Target, thioredoxin from Sporolactobacillus: MKAIESVEEFQKVISGPKTVIIKFETTWCPDCKRLNMYVDDIVKDFKFEWFSADRDKFPDLGKDYQVLGIPSLLAFKNGKKTAHLRADDQSPEEIRDYLKTIDA

Starting design, an 86-residue minibinder: QRRARSAEVTVAGRPGFVRQKGDTVELLVRDGDRFYYSRGPARDVDLESPIVRSLLRRAKAVDPAERRRLLLLARAAARAVREALQ

This is the structural model for those sequences.
Amino acid sequence: MKAIESVEEFQKVISGPKTVIIKFETTWCPDCKRLNMYVDDIVKDFKFEWFSADRDKFPDLGKDYQVLGIPSLLAFKNGKKTAHLRADDQSPEEIRDYLKTIDA
Amino acid sequence: QRRARSAEVTVAGRPGFVRQKGDTVELLVRDGDRFYYSRGPARDVDLESPIVRSLLRRAKAVDPAERRRLLLLARAAARAVREALQ
């Protein structure tokens, strides 16, 4: 999964016509390590573009999109947030169910 | 307010993750291309029953060799959970 390296890159990737999933996380977060145990299996099963964003590196992005917990999975299409899941306590199946509700 | 305890563990040489949040325990085990997820009450984290049931529900254990392998994995997982939550 590619990591967002700048705010400019973030704005570019969310502006496209295809749905992008942004995984907000940090490197120290145990719940983020928990998700990362299996997230790649999920990524390959869906036709979204995926990026990670470090909330400590980009605190204003976290504030702007109300990322109150980590990890969180936010969907964007055409520059707008279309879905939001706080994923710190979700099972793999619950995360799959969330993603099934999102338009590509 | 719930306290969460978590640890990365090794389960029979495989990467795993254990988390307890309140009365709920989760166990995650990566076995190559297979991934095992178990969630249940902390009181059910003994060596035999709940972990075995969870792993077998997540895997097709249709032949004796595969069933035996999963039982050995489940025993290692139960030990790892106990050690992580001491």
């Amino acid at each position: 999964m590619k990591a967002i390296e700048s705010v400019e890159e973030f704005q570019k990737v969310i502006s496209g016509p295809k749905t992008v999933i942004i995984k907000f996380e940090t490197t120290w977060c145990p719940d983020c390590k928990r998700l990362n145990m299996y997230v790649d299996d999920i990524v390959k099963d869906f036709k979204f573009e995926w990026f990670s964003a470090d909330r400590d590196k980009f605190p204003d992005l976290g504030k702007d999109y109300q990322v109150l917990g980590i990890p969180s999975l936010l969907a964007f299409k055409n520059g707008k947030k279309t879905a939001h899941l706080r994923a710190d306590d979700q099972s793999p199946e619950e995360i799959r169910d969330y993603l099934k509700t999102i338009d590509a | 307010q719930r306290r969460a305890r978590s640890a990365e563990v090794t389960v029979a040489g495989r990467p795993g993750f254990v988390r307890q949040k309140g009365d709920t325990v989760e166990l995650l085990v990566r076995d190559g291309d297979r991934f095992y997820y178990s969630r249940g009450p902390a009181r059910d984290v003994d060596l035999e029953s709940p972990i075995v049931r969870s792993l077998l529900r997540r895997a097709k254990a249709v032949d004796p060799a595969e069933r035996r392998r999963l039982l050995l994995l489940a025993r290692a997982a139960a030990r790892a959970v106990r050690e992580a939550l001491q």

The site on the target is mostly helical. Met37, Tyr38 and Pro92 offer nonpolar surface, as does Pro30, among the basic Lys33 and Arg34 and the acidic Asp31 and Asp41. Loop residues Asp88, Asp89 and Ser91 complete the site. All structures and outcomes here come from computational prediction, and none has been tested experimentally.

The binder meets this surface with a beta sheet. In the starting design, its Phe17, Leu28, Phe35 and Tyr37 supply most of the packing, while its Glu8, Arg19, Lys21, Glu26 and Arg30 form salt bridges. Each design below is built on the current lead, meaning the best sequence so far, and is compared with it.

With R19H, predicted binding is weaker than for the starting design. Binder Arg19, on strand 2, forms salt bridges with target Asp31 and Asp89 and a hydrogen bond to the backbone of Asp88, while lying against target Arg34 despite their like charges. Histidine keeps only the contact with Arg34, and the salt bridge from binder Glu8 to target Lys33 also disappears. A shorter, mostly neutral side chain probably cannot span this acidic cluster.

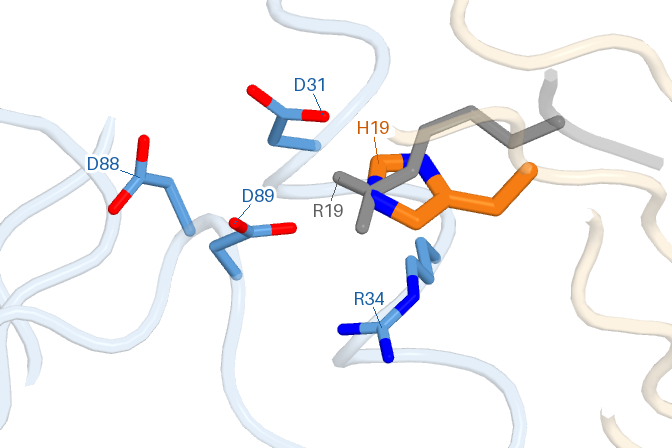
R19H beside target Asp31, Arg34, Asp88 and Asp89, with the old side chain in gray, the new one in orange and target residues in blue. The close-ups each come from a single predicted structure, whose polar contacts are dashed; the description keeps to bonds found in a majority of the models.

K21R leaves the modelled interaction about unchanged. On strand 2, binder Lys21 pairs with target Asp89, and arginine extends that pairing to Asp31 and Asp88. The extra salt bridges bring no clear benefit, perhaps because binder Arg19 already engages the same region. The starting design remains the current lead.

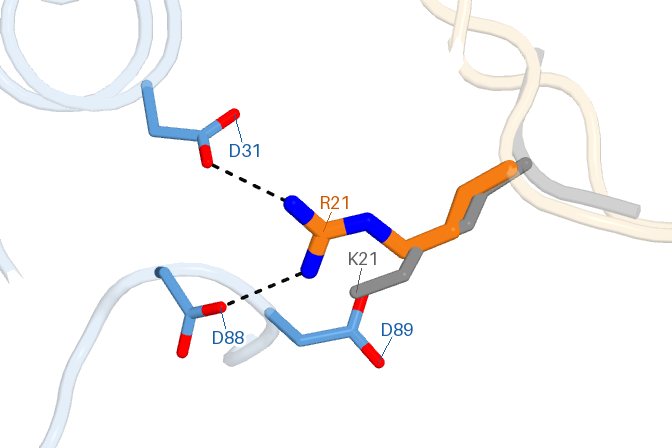
K21R with target Asp31, Asp88 and Asp89.

L28I scores above the starting design. Binder Leu28, on strand 3, rests against target Arg34, Met37 and Tyr38, whereas isoleucine touches just Met37 and Tyr38. The nearby rings adjust: binder Phe17 trades target Pro30 for Lys33, and binder Phe35 trades target Met37 for Asp41 and Pro92. Beta-branched residues suit strands, so isoleucine may steady the sheet or let its neighbours settle better. L28I is carried forward.

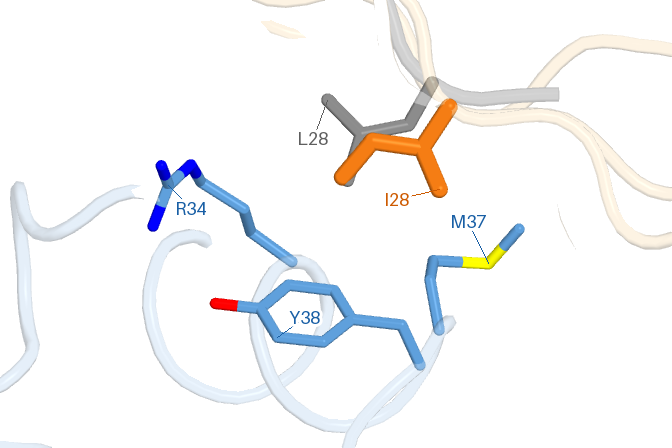
L28I with target Arg34, Met37 and Tyr38.

V29F + F35L brings a large predicted loss. Binder Phe35, on strand 4, lies against target Tyr38, Asp41 and Pro92, but leucine reaches only Tyr38, and binder Ile28 loses target Met37. Position 29, on strand 3, has no consistent target contact before or after. The missing ring at 35 is a plausible cause, although a bulky residue at 29 could also disturb the binder's fold.

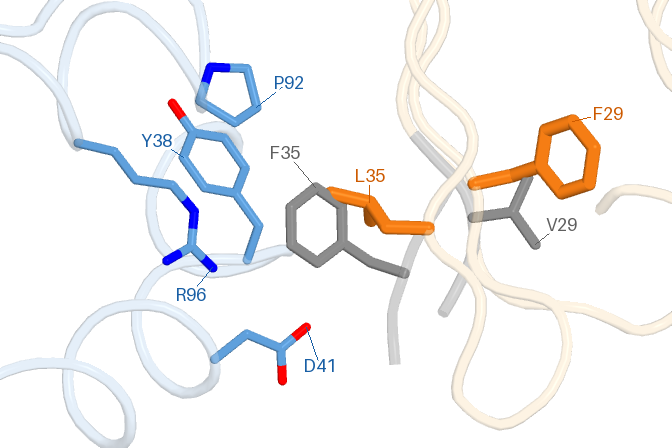
V29F + F35L with target Tyr38, Asp41, Pro92 and Arg96.

The modelled interaction gets much weaker with F17Y + E26K. In the current lead, binder Phe17 on strand 2 covers target Lys33, Arg34 and Met37, and binder Glu26 on strand 3 pairs with that same Arg34. The variant cannot be placed reliably on the target, so its contacts are unknown. Lysine would put a positive charge beside the arginine, and tyrosine would add a hydroxyl to a packed surface; either could contribute.

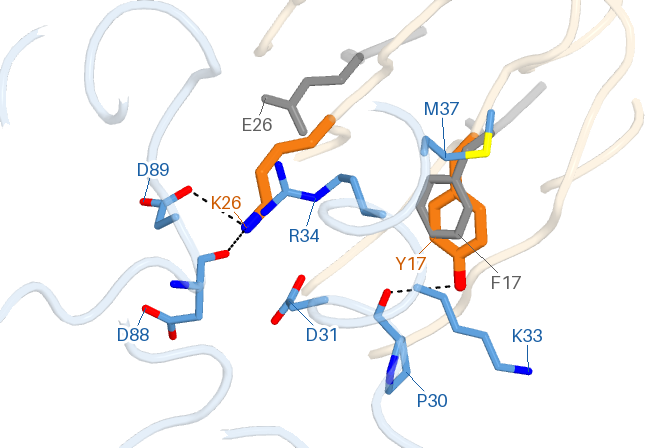
F17Y + E26K with nearby target residues, including Lys33, Arg34 and Met37.

E8Y + R34I scores below the current lead. On strand 1, binder Glu8 gives up its salt bridge with target Lys33, and the tyrosine instead leans on Lys33 and Met37. The binder's own Arg34, on strand 4, only grazes target Asp41, as does the isoleucine replacing it. This suggests that the new packing does not repay the lost charge pair, though the two replacements are not tested separately.

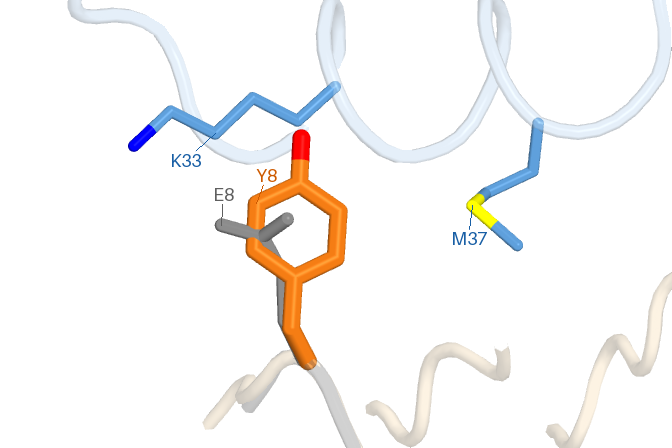
E8Y with target Lys33 and Met37.

For E26Y + S49G, predicted binding is much weaker. Tyrosine at binder position 26 still touches target Arg34 but cannot form glutamate's salt bridge. Binder Arg19 loses its bonds to target Asp88 and Asp89, and binder Glu8 loses target Lys33. New contacts appear, from binder Arg19 to target Pro30 and from binder Lys21 to target Asp31, but apparently do not compensate. Position 49, in the binder's first helix, has no lasting target contact, although glycine there could loosen the helix.

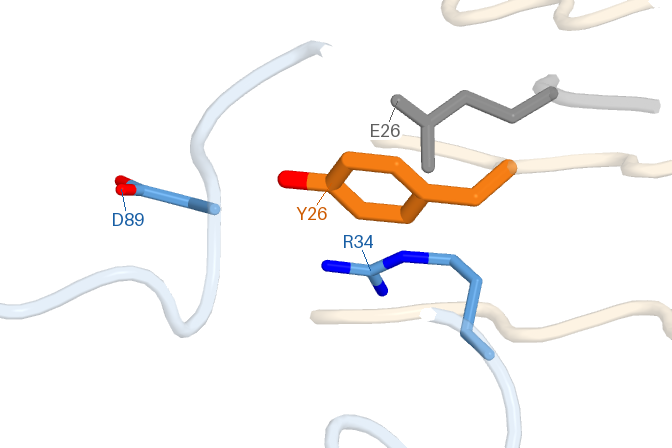
E26Y with target Arg34 and Asp89.

E8D + E26K scores far below the current lead. The two binder glutamates normally pair with target Lys33 and Arg34, and without them no dependable bound arrangement emerges. Aspartate keeps the charge at 8 with less reach, while lysine reverses it at 26. Both designs containing E26K fare badly, which points toward repulsion from target Arg34, but neither isolates that replacement.

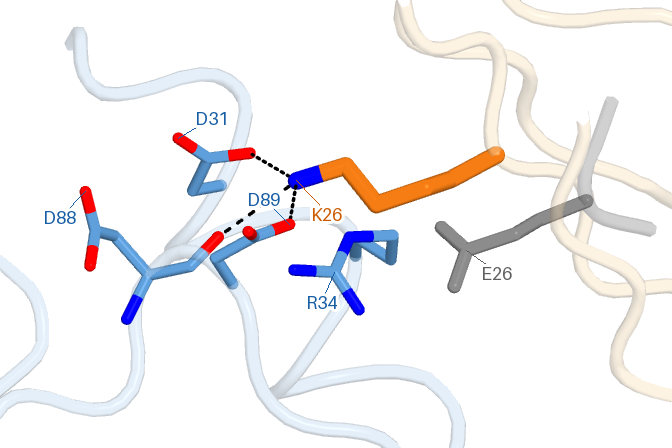
E26K with target Asp31, Arg34, Asp88 and Asp89.

K21M + D33S gives a predicted loss. Methionine removes binder Lys21's salt bridge with target Asp89 and hardly reaches that residue. In a binder loop, Asp33 makes only glancing contact with target Asp41 and Lys44, while the serine version gains a backbone hydrogen bond to Lys44. The lost charge pair may well outweigh this new bond at the edge of the site.

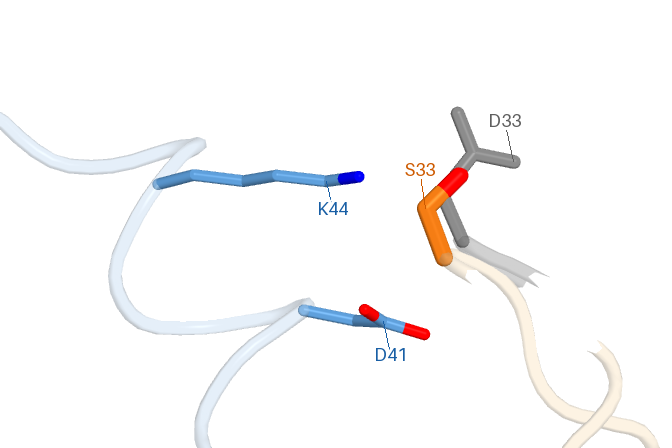
D33S with target Asp41 and Lys44.

With G16Y + F35R, the modelled interaction gets far weaker. Binder Gly16, on strand 2, just brushes target Met37, whereas binder Phe35 sits against target Tyr38, Asp41 and Pro92. The variant's placement is too uncertain to read contacts from. Arginine could in principle pair with Asp41, but it is probably a poor substitute for a nonpolar ring, and a tyrosine in place of glycine may crowd its surroundings.

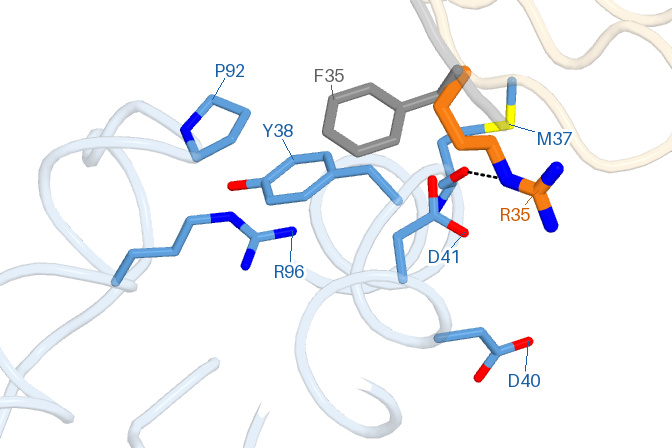
F35R with nearby target residues, including Tyr38, Asp41 and Pro92.

A large predicted loss follows F17V + F35Q. These replacements remove the binder's ring over target Lys33, Arg34 and Met37 together with its ring against target Tyr38, Asp41 and Pro92, and no trustworthy complex results. Valine is smaller and glutamine is polar, so reduced hydrophobic packing is the likely explanation, with each position's share unknown.

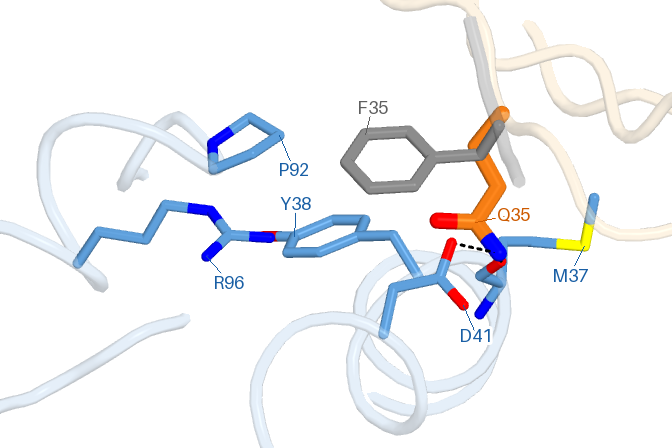
F35Q with target Met37, Tyr38, Asp41, Pro92 and Arg96.

Y37H makes predicted binding weaker. Binder Tyr37, on strand 4, lies across target Ser91 and Pro92, and histidine retains only Pro92. As this is a single replacement, the loss belongs to this position, and the smaller, more polar ring seems to cover the patch less well.

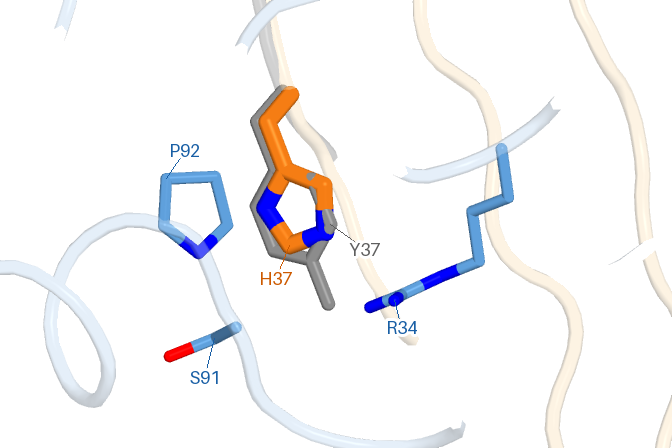
Y37H with target Arg34, Ser91 and Pro92.

E26L + R30H scores far below the current lead. Both positions are on binder strand 3, where Glu26 pairs with target Arg34. Binder Arg30 rests on target Met37, donates a hydrogen bond to its backbone and forms a salt bridge with target Asp41. The variant has no reliable docked position, but leucine cannot make a salt bridge and histidine lacks arginine's reach, so both anchors are probably compromised.

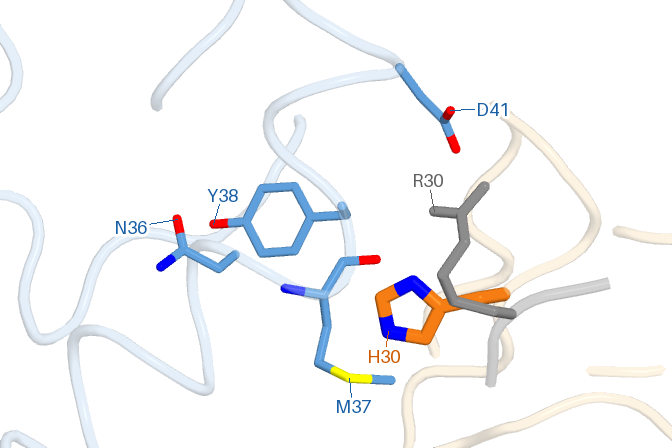
R30H, with the variant overlaid on the earlier design's pose, beside target Asn36, Met37, Tyr38 and Asp41.

Predicted binding is much weaker for D33R + Y37D. Binder Asp33 is only marginally in touch with target Asp41 and Lys44, while binder Tyr37 covers target Ser91 and Pro92. The new complex is too uncertain to describe. A small, charged residue at 37 would be expected to lose that packing, in line with Y37H, though the charge reversal in the loop may add to the damage.

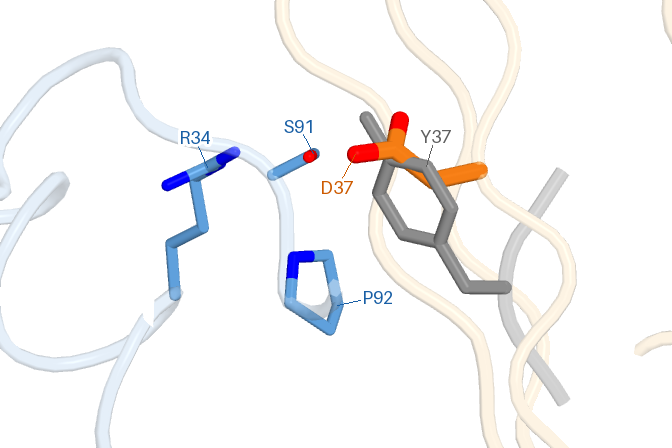
Y37D with target Arg34, Ser91 and Pro92.

S6T + R58Q produces a predicted gain. On strand 1, binder Ser6 scarcely meets target Pro30, whereas threonine, with its added methyl group, packs against it and also forms a hydrogen bond with target Asp31. Binder Arg19 gains a salt bridge with target Asp88 and packing against Asp89, and binder Arg39 pairs with target Glu94. Position 58, in the first helix, has no regular target contact in either form. Threonine is the more visible explanation, but the glutamine may matter too. Both join L28I in the current lead.

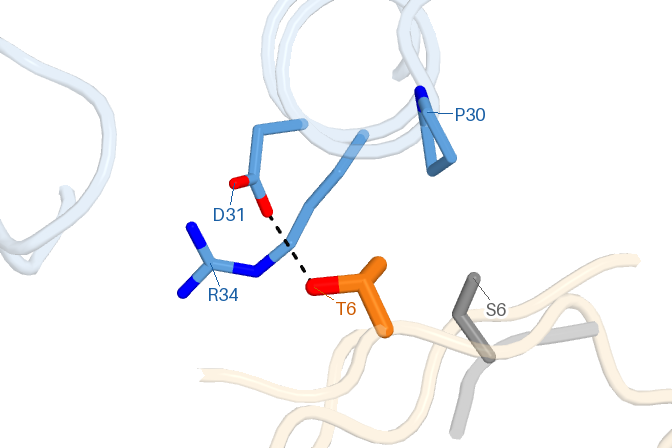
S6T with target Pro30, Asp31 and Arg34.

With S38V + G40Y, the modelled interaction gets stronger. Both positions lie on binder strand 4, and neither holds a contact with the target before or after. Binder Thr6 actually loses its hydrogen bond to target Asp31, and binder Arg19 loses its newly gained Asp88 salt bridge and Asp89 packing, so the contacts do not explain the gain. Valine and tyrosine both favor strands and might stabilize the sheet. Both replacements are kept.

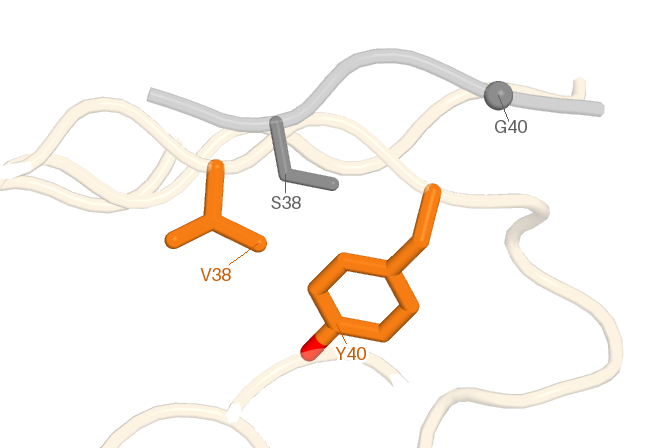
S38V + G40Y on the binder, with no target residue near enough to show.

The best design overall carries S6T + L28I + S38V + G40Y + R58Q. It scores far above the starting design, and its interface is predicted with confidence.

Its sequence is: QRRARTAEVTVAGRPGFVRQKGDTVELIVRDGDRFYYVRYPARDVDLESPIVRSLLRQAKAVDPAERRRLLLLARAAARAVREALQ

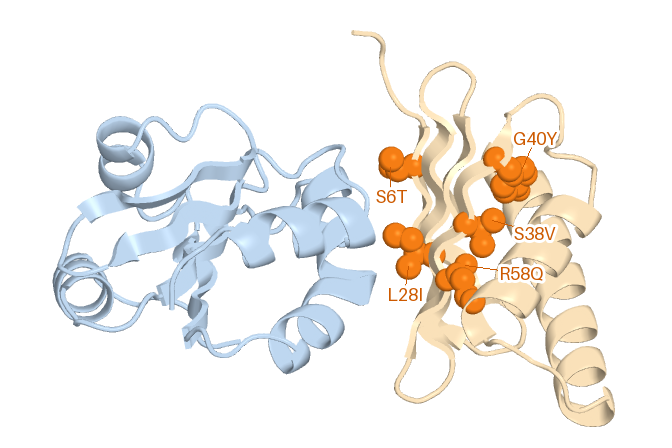
The whole final complex, with the target in pale blue, the binder in pale orange and side chains that differ from the start as orange spheres.

For this target, the predictions favor a sheet that combines hydrophobic packing with matched charges. The packing comes from binder Phe17 over target Lys33, Arg34 and Met37; binder Ile28 on target Met37 and Tyr38, and in the final complex Arg34 again; binder Phe35 against target Tyr38, Asp41 and Pro92; and binder Tyr37 across target Ser91 and Pro92. Binder Thr6 adds a contact with target Pro30. Single replacements support isoleucine over leucine at 28 and tyrosine over histidine at 37, while the case for the phenylalanines rests on paired ones.

Among the charges, the predictions favor glutamates at binder positions 8 and 26, facing target Lys33 and Arg34, and arginine at 30, reaching target Asp41 and the Met37 backbone. The target's cluster of Asp31, Asp88 and Asp89 is best served by arginine at binder position 19, with either lysine or arginine at 21. Designs that remove or reverse these charges, or swap the aromatic rings for smaller or more polar side chains, score lower even when they pick up new contacts. Strand-friendly residues outside the interface, such as binder Val38 and Tyr40 together, are also favored, possibly because they support the sheet that presents the contacting side chains.